Scientist: The surface this nanobody covers is mostly helical, with acidic side chains among hydrophobic patches. The target is a plasmid stabilization system protein from the Bacteroidota/Chlorobiota group.

Its sequence is: MRKIILSKRASKRLEKLLEYLEFEWSFKVKNDFIKQLDKSLKRIQKYPESCEQTRFVKGLHMLVVTKQTSLFYQFDSETITIVTLFDNRMNPDTLKKETA

The starting binder is: QVQLVETGGGLVQPGGSLRLSCTASGFTFSRKSMNWVRQAPGKGLEWLSGISSDGRYTYYADSVKGRFTISRDNAKNTLYLQMNSLQPDDTAVYFCAKGFVYLGAGQLLELGKIWGQGTQVTVSS

Predicted starting complex, target first:
């Protein structure tokens, strides 16, 4: 089974998203997201080719976790690397700081 | 700079108890979920327990459920692990950690490895 590795960018974005969901919404919202994330990660660990490749980067696949959250990943025979993620619930000010 | 300092380890007989403490600085402790992990000699890292930022929700690995209790005091920037019914297999260096997400079924995501120097727990007759 392939290991899941997050890039520094993906790790930072996920940490901020989980904090945002818990603090600005609720623990239930955060926990529900973690359950969906777990399901999605297990699917690509078993079938990493199942998600559509992006048109703009060869070998980069998009995994839709929820209506609000998508992950972008690459993989080889041993690892799946989460390159980045986007979530439309994040505070615009927080996103601005991370892109500056 | 982020610092995590673990204390409270020591030598204890089988069936005994210890309480570990972890003092945090360099970040907003009350906004971060926290975890305990351990590493036994010659083995990999094992996730033990996690706690939500406000302390209301706790999680445990099956290996420690019922024996260990995680808690936090956000006013003191301190994380705790009460360990009861200790057995020789619990011998390890114990670390408090920031930036772990437990997904269940033994899967753990590391969102930046931040933990302290650890505290040694030795369970021996």
């Amino acid at each position: 089974m392939r290991k899941i590795i997050l890039s520094k960018r993906a790790s930072k974005r996920l940490e901020k998203l989980l904090e945002y969901l818990e603090f600005e919404w609720s623990f239930k919202v955060k926990n529900d997201f973690i359950k969906q994330l777990d399901k999605s990660l297990k699917r690509i660990q078993k079938y990493p080719e199942s998600c559509e490749q992006t048109r703009f980067v060869k070998g980069l696949h998009m995994l839709v976790v929820t209506k609000q959250t998508s992950l972008f990943y690459q993989f080889d025979s041993e690892t799946i690397t989460i390159v980045t993620l986007f979530d439309n619930r994040m505070n615009p000010d927080t996103l601005k700081k991370e892109t500056a | 700079q982020v610092q995590l300092v673990e204390t409270g380890g020591g030598l204890v007989q089988p069936g005994g108890s210890l309480r570990l403490s972890c003092t945090a600085s360099g970040f907003t402790f009350s906004r971060k979920s926290m975890n305990w992990v351990r590493q036994a000699p010659g083995k990999g890292l094992e996730w033990l327990s996690g706690i939500s930022s406000d302390g209301r929700y706790t999680y445990y690995a099956d290996s420690v459920k019922g024996r260990f209790t995680i808690s936090r005091d956000n006013a003191k920037n301190t994380l705790y692990l009460q360990m009861n019914s200790l057995q020789p297999d619990d011998t390890a260096v114990y670390f408090c950690a920031k930036g772990f997400v437990y997904l269940g079924a033994g899967q753990l995501l590391e969102l930046g490895k931040i933990w302290g120097q650890g505290t040694q727990v030795t369970v021996s007759s």

How do they meet?

Colleague: The binder's CDR1 faces target E15, E19 and F23, CDR2 lies against target E22 and F27, and CDR3 stretches from target L6 and L14 across to D38 and L41. Every structure and outcome here is computed, not measured.

Scientist: With that as the reference, the first round is A105->S in CDR3, where alanine only grazes target K42. Does the mutation raise binding?

Colleague: It does in the prediction, and this becomes the reference. Serine rests against target K42 and hydrogen-bonds to D38 through both side chain and backbone. The backbone of binder G104 also bonds to that aspartate, so the small hydroxyl probably helps anchor the loop.

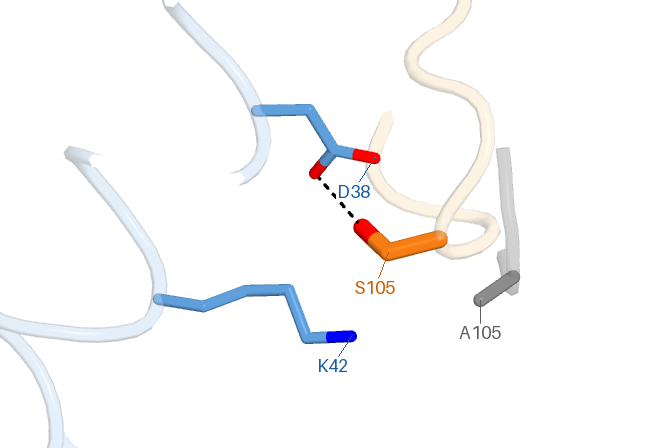
A105->S beside target D38 and K42, with the old side chain gray, the new one orange and target residues blue. Throughout, dashed lines are the polar contacts of just the one model drawn; the discussion ignores those that don't recur across predictions.

Scientist: In CDR2, S53 hydrogen-bonds to target E22 through side chain and backbone. With S53->K, does the binder hold on any differently?

Colleague: Yes, it is predicted to lose hold. Lysine gives up those bonds and merely brushes target F23. Binder R31 loses its salt bridge to target E19, and binder G104 its bond to target D38. A long side chain seems to fit poorly despite the acids nearby.

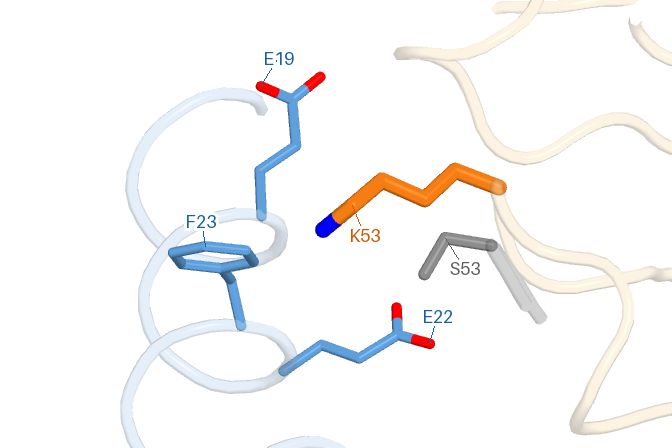
S53->K with target E19, E22 and F23.

Scientist: The backbone of binder G104 bonds to target D38. Could G104->R cost some grip?

Colleague: Yes, the modelled grip loosens. Arginine keeps that bond and adds nothing, so the contacts don't explain it. Perhaps the loop needs glycine's flexibility.

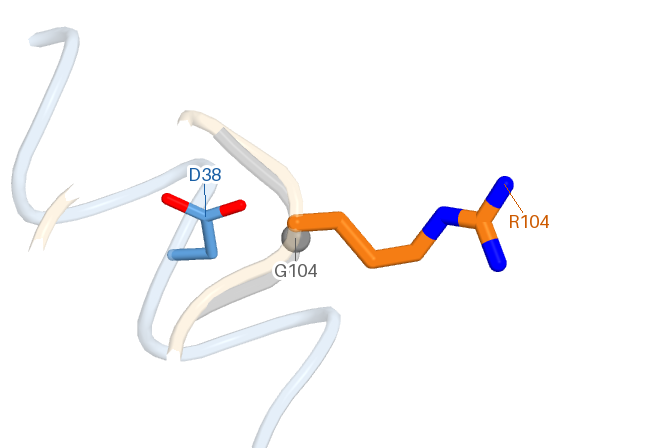
G104->R with target D38.

Scientist: Would you expect G104->Y, at that same glycine, to loosen the hold?

Colleague: Yes, the computed hold loosens. Tyrosine lies against target I4, D38 and L41 and hydrogen-bonds to Q45 and the K42 backbone, but the binder shifts. Its F100 gains target L18, E19 and E22, while its R31 and K32 lose salt bridges to target E19 and E15, respectively. The new contacts apparently don't repay the disturbance.

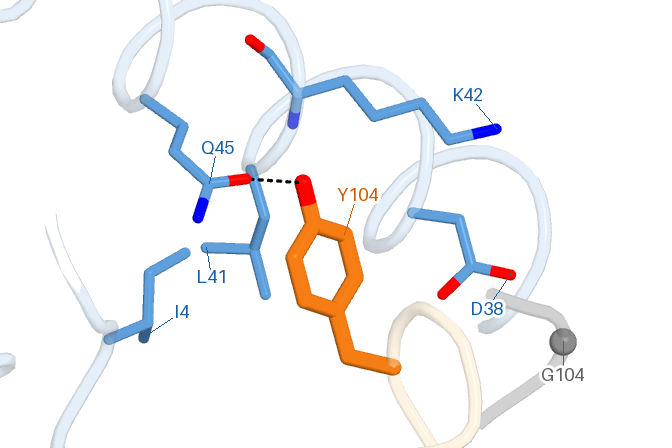
G104->Y with target I4, D38, L41, K42 and Q45, the old binder laid onto the new pose.

Scientist: Binder S105 bonds to target D38 and leans on K42. Would I regret ordering S105->Y?

Colleague: Probably; predicted binding gets far worse. No reliable bound arrangement emerges, so there are no contacts to read. The ring is likely too large for a spot that accepts alanine and serine.

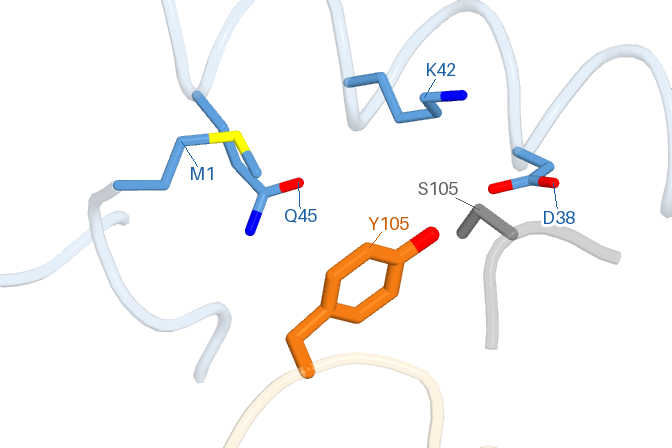
S105->Y laid onto the earlier pose, with target M1, D38, K42 and Q45.

Scientist: Binder S53 bonds to target E22, and binder V101 touches target I34. Do S53->Y and V101->F together raise binding?

Colleague: They don't; they lower it sharply in the prediction, leaving the binder's placement uncertain. Either aromatic ring could crowd the interface, and I can't separate their effects.

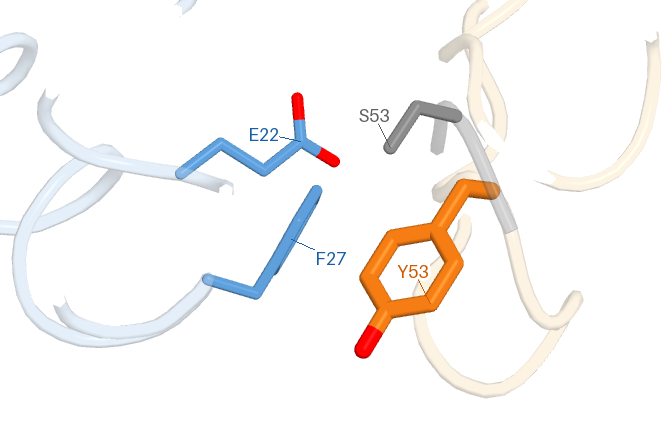
S53->Y with target E22 and F27.

Scientist: In CDR3, L103 rests against target D38, the hydrogen-bond partner of binder S105. Do L103->I and S105->T change the hold?

Colleague: Yes, the modelled hold is far weaker, with no dependable docking. Both new side chains branch next to the backbone, which may strain the loop, though either could be responsible.

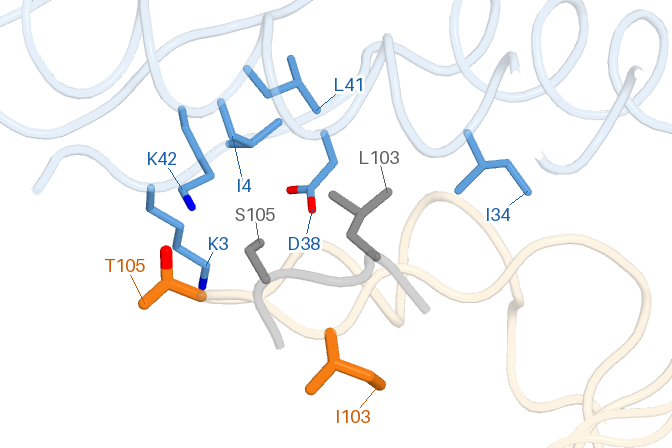
L103->I and S105->T laid onto the earlier pose, with target K3, I4, I34, D38, L41 and K42.

Scientist: Could L103->R alone, replacing that leucine against target D38, cost some grip?

Colleague: Yes, a great deal of predicted grip, and the binder has no clear placement. A neighboring acid doesn't guarantee a salt bridge; leucine's nonpolar shape may matter more.

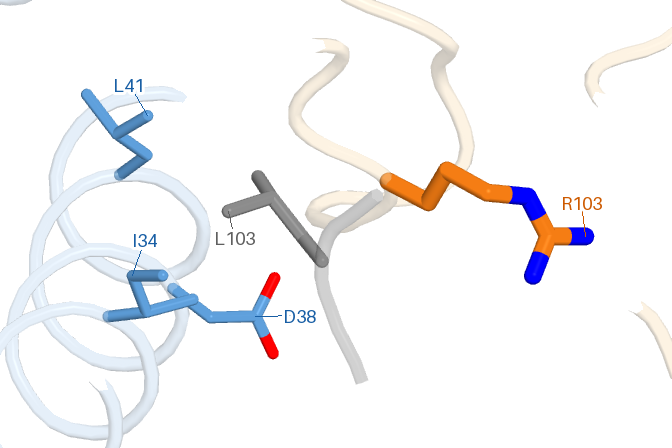
L103->R with target I34, D38 and L41.

Scientist: Further along CDR3, L109 touches target I4 and L41, while L111 covers target L6, S11, L14 and E15. Would you expect L109->P with L111->M to loosen the hold?

Colleague: Yes, it loosens greatly in the prediction, with no trustworthy complex. Proline may kink the loop, and methionine may fill the hydrophobic patch less neatly, but neither is tested alone.

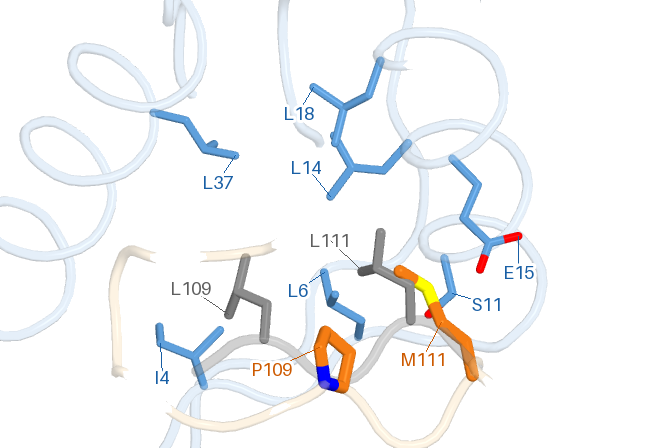
L109->P and L111->M with target I4, L6, S11, L14, E15, L18 and L37.

Scientist: Binder R31 forms a salt bridge with target E19 and touches F23, while binder Y102 skims target I34. Would I regret R31->G with Y102->D?

Colleague: Probably; computed binding is far worse, and the geometry is unresolved. Glycine cannot keep the salt bridge, and aspartate brings negative charge toward an acidic surface. Either could hurt.

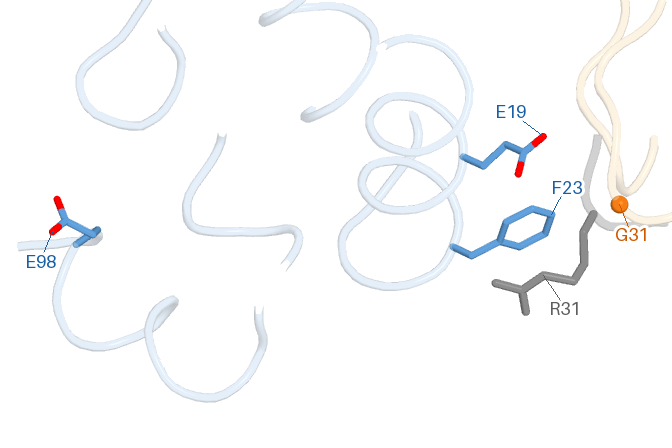
R31->G with target E19, F23 and E98.

Scientist: Back at the binder leucine against target D38, does L103->N raise binding?

Colleague: It doesn't; predicted binding falls steeply, without a credible bound position. Asparagine is near leucine's size but polar, so together with the arginine result, this suggests a need for hydrophobic character.

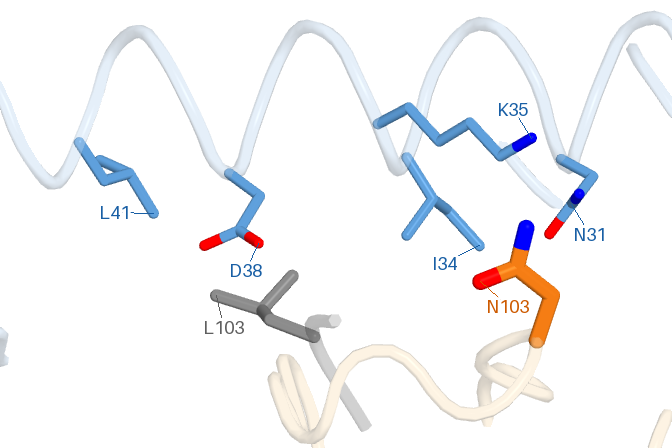
L103->N laid onto the earlier pose, with target N31, I34, K35, D38 and L41.

Scientist: Binder S105 bonds to target D38, and binder L111 sits on the patch around target L14. With S105->A and L111->W, is the hold any different?

Colleague: Yes, it is predicted to be far weaker, with no convincing fit. Alanine only restores the starting residue, which allowed a defined interface, so I suspect tryptophan's bulk on top of the lost hydroxyl.

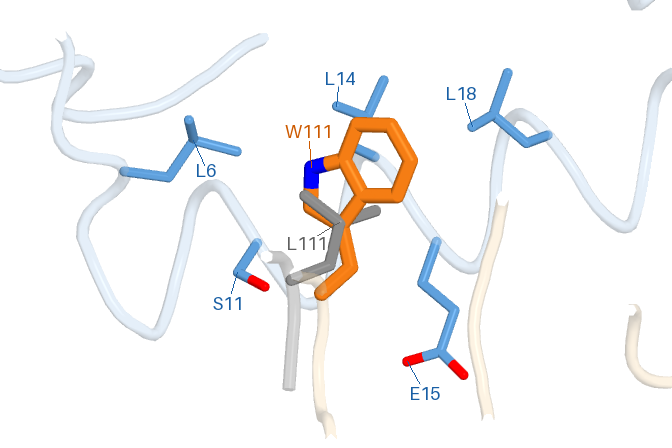
L111->W with target L6, S11, L14, E15 and L18.

Scientist: In CDR2, S52 lies against target F27. Could S52->R cost some grip?

Colleague: Yes, the computed grip loosens. Arginine still touches target F27, but binder Y59 loses that ring, and binder L111 loses target L6. The larger side chain may unsettle how the binder sits.

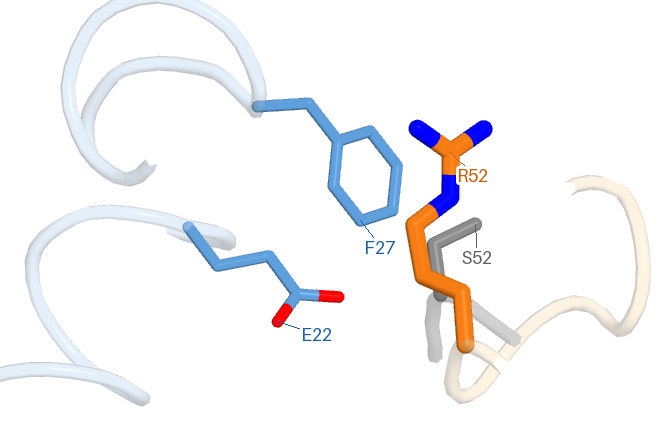
S52->R with target E22 and F27.

Scientist: Would you expect S53->R, replacing the serine bonded to target E22, to loosen the hold?

Colleague: Yes, the predicted hold loosens. Arginine reaches target E19 and bonds to its backbone, while binder R31 loses both its salt bridge there and its contact with target F23. Like lysine, it appears to compete with binder R31.

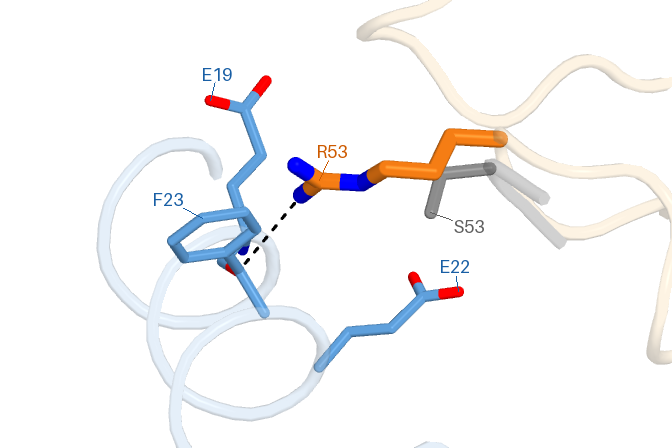
S53->R with target E19, E22 and F23.

Scientist: Binder R31 engages target E19 and F23, and binder S53 engages target E22. Would I regret ordering R31->N with S53->G?

Colleague: Probably; modelled binding gets worse. Asparagine finds no lasting contact, and glycine hardly reaches target E22. Binder S33 gains a hydrogen bond to target K30, but binder K32 and L111 lose target E15 and L6, respectively. The missing salt bridges are a plausible cause, though this pair can't establish that.

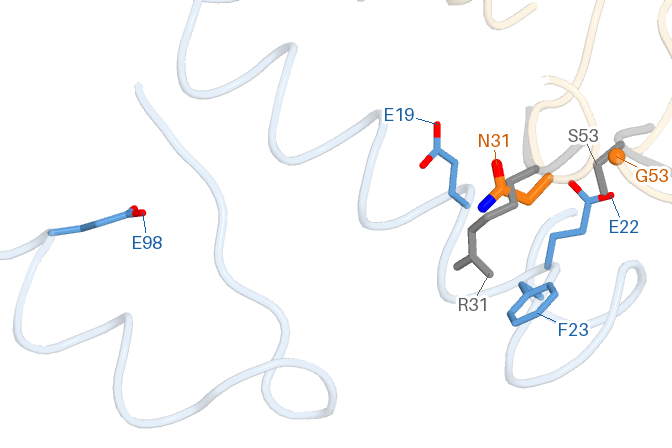
R31->N and S53->G with target E19, E22, F23 and E98.

Scientist: The reference still carries only A105->S. Its K113, in CDR3, has no consistent target contact. Does K113->A raise binding?

Colleague: It does in the prediction, and this becomes the reference. Alanine makes no steady contact either, while binder Y59, V101 and G104 lose their links to target F27, I34 and D38, respectively. The contacts don't explain the gain; an effect on loop shape is possible.

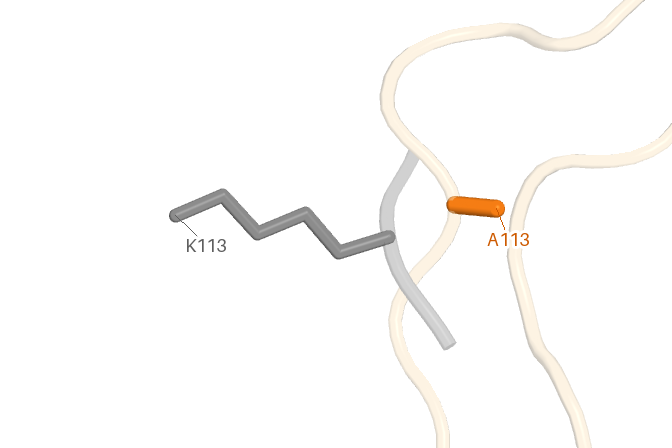
K113->A, with no target residue close enough to draw.

Scientist: In this reference, S53 hydrogen-bonds to target E22 and touches F23. With S53->G alone, does the binder hold on any differently?

Colleague: Not really; predicted binding is about the same, so the reference stays. Glycine bonds to target E22 through its backbone, suggesting that the hydroxyl is dispensable. That also points toward R31->N in the earlier pair, although the background differs.

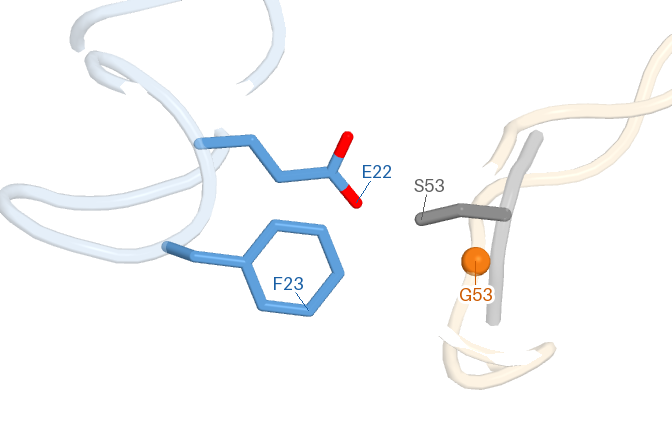
S53->G with target E22 and F23.

Scientist: Binder R31 still meets target E19 and F23, and binder Y102 grazes target I34. Could R31->Q with Y102->Q cost some grip?

Colleague: Yes, the modelled grip loosens greatly. Binder Q31 keeps target F23 but loses E19, binder Q102 still skims target I34, and binder G104 regains its bond to target D38. The lost salt bridge fits the other R31 results, but removing tyrosine may matter too.

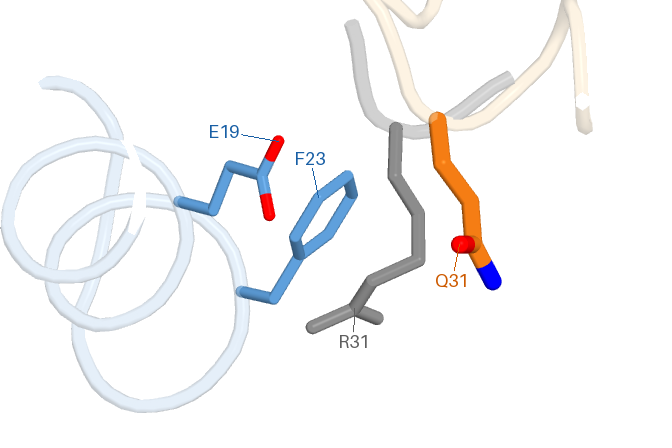
R31->Q with target E19 and F23.

Scientist: Binder S53 contacts target E22 and F23, while E110 in CDR3 only brushes target L6 and S11. Would you expect S53->G with E110->N to loosen the hold?

Colleague: No, the predicted hold tightens, and both enter the reference. Glycine's backbone bonds to target E22, asparagine makes the same faint contacts as glutamate, and binder Y59 regains target F27. Since S53->G alone is neutral, E110->N probably supplies the gain, alone or together with it. Removing a negative charge near an acidic surface may help.

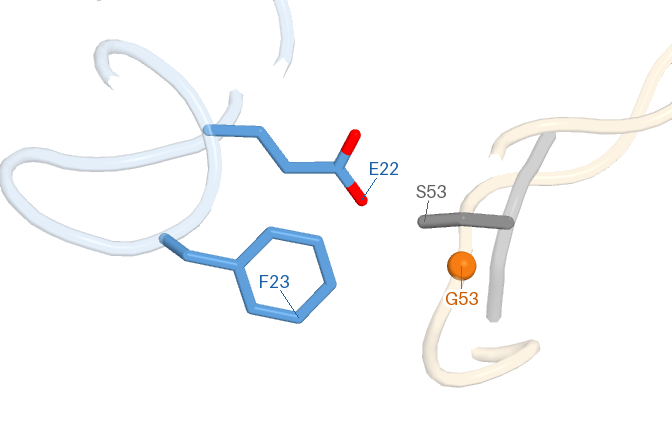
S53->G with target E22 and F23.

Scientist: Which design comes out best overall?

Colleague: That last reference, carrying S53->G, A105->S, E110->N and K113->A. It is predicted to bind far better than the start, with a confidently modelled interface.

Its sequence is: QVQLVETGGGLVQPGGSLRLSCTASGFTFSRKSMNWVRQAPGKGLEWLSGISGDGRYTYYADSVKGRFTISRDNAKNTLYLQMNSLQPDDTAVYFCAKGFVYLGSGQLLNLGAIWGQGTQVTVSS

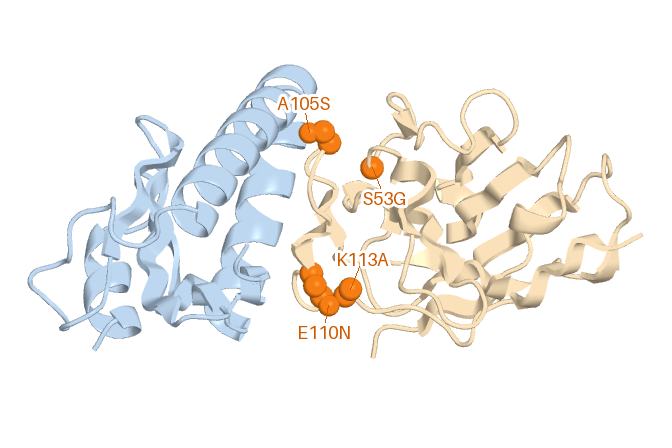
The whole final complex, with the target pale blue, the binder pale orange and side chains that differ from the start as orange spheres.

Scientist: So what does this target want from a binder?

Colleague: The predictions favor positive side chains at binder 31, 32 and 98, facing target E15 and E19, and leucines at binder 103, 109 and 111, against target D38, I4 with L41, and the L14 patch, respectively. Binder S52, Y57 and Y59 surround target F27, binder V101 covers target L18, and binder Q107 hydrogen-bonds to target Q45. Several of these rest only on modelled contacts or paired mutations; among the leucines, only L103 is tested alone.

They also favor small binder residues where the loops come close: serine at 52, serine or glycine at 53 for target E22, glycine at 104, and serine at 105 to bond with target D38. At the margins, they prefer neutral residues at binder 110 and 113. They argue against enlarging the small residues, making L103 polar, or adding arginine or lysine simply because a target acid is nearby.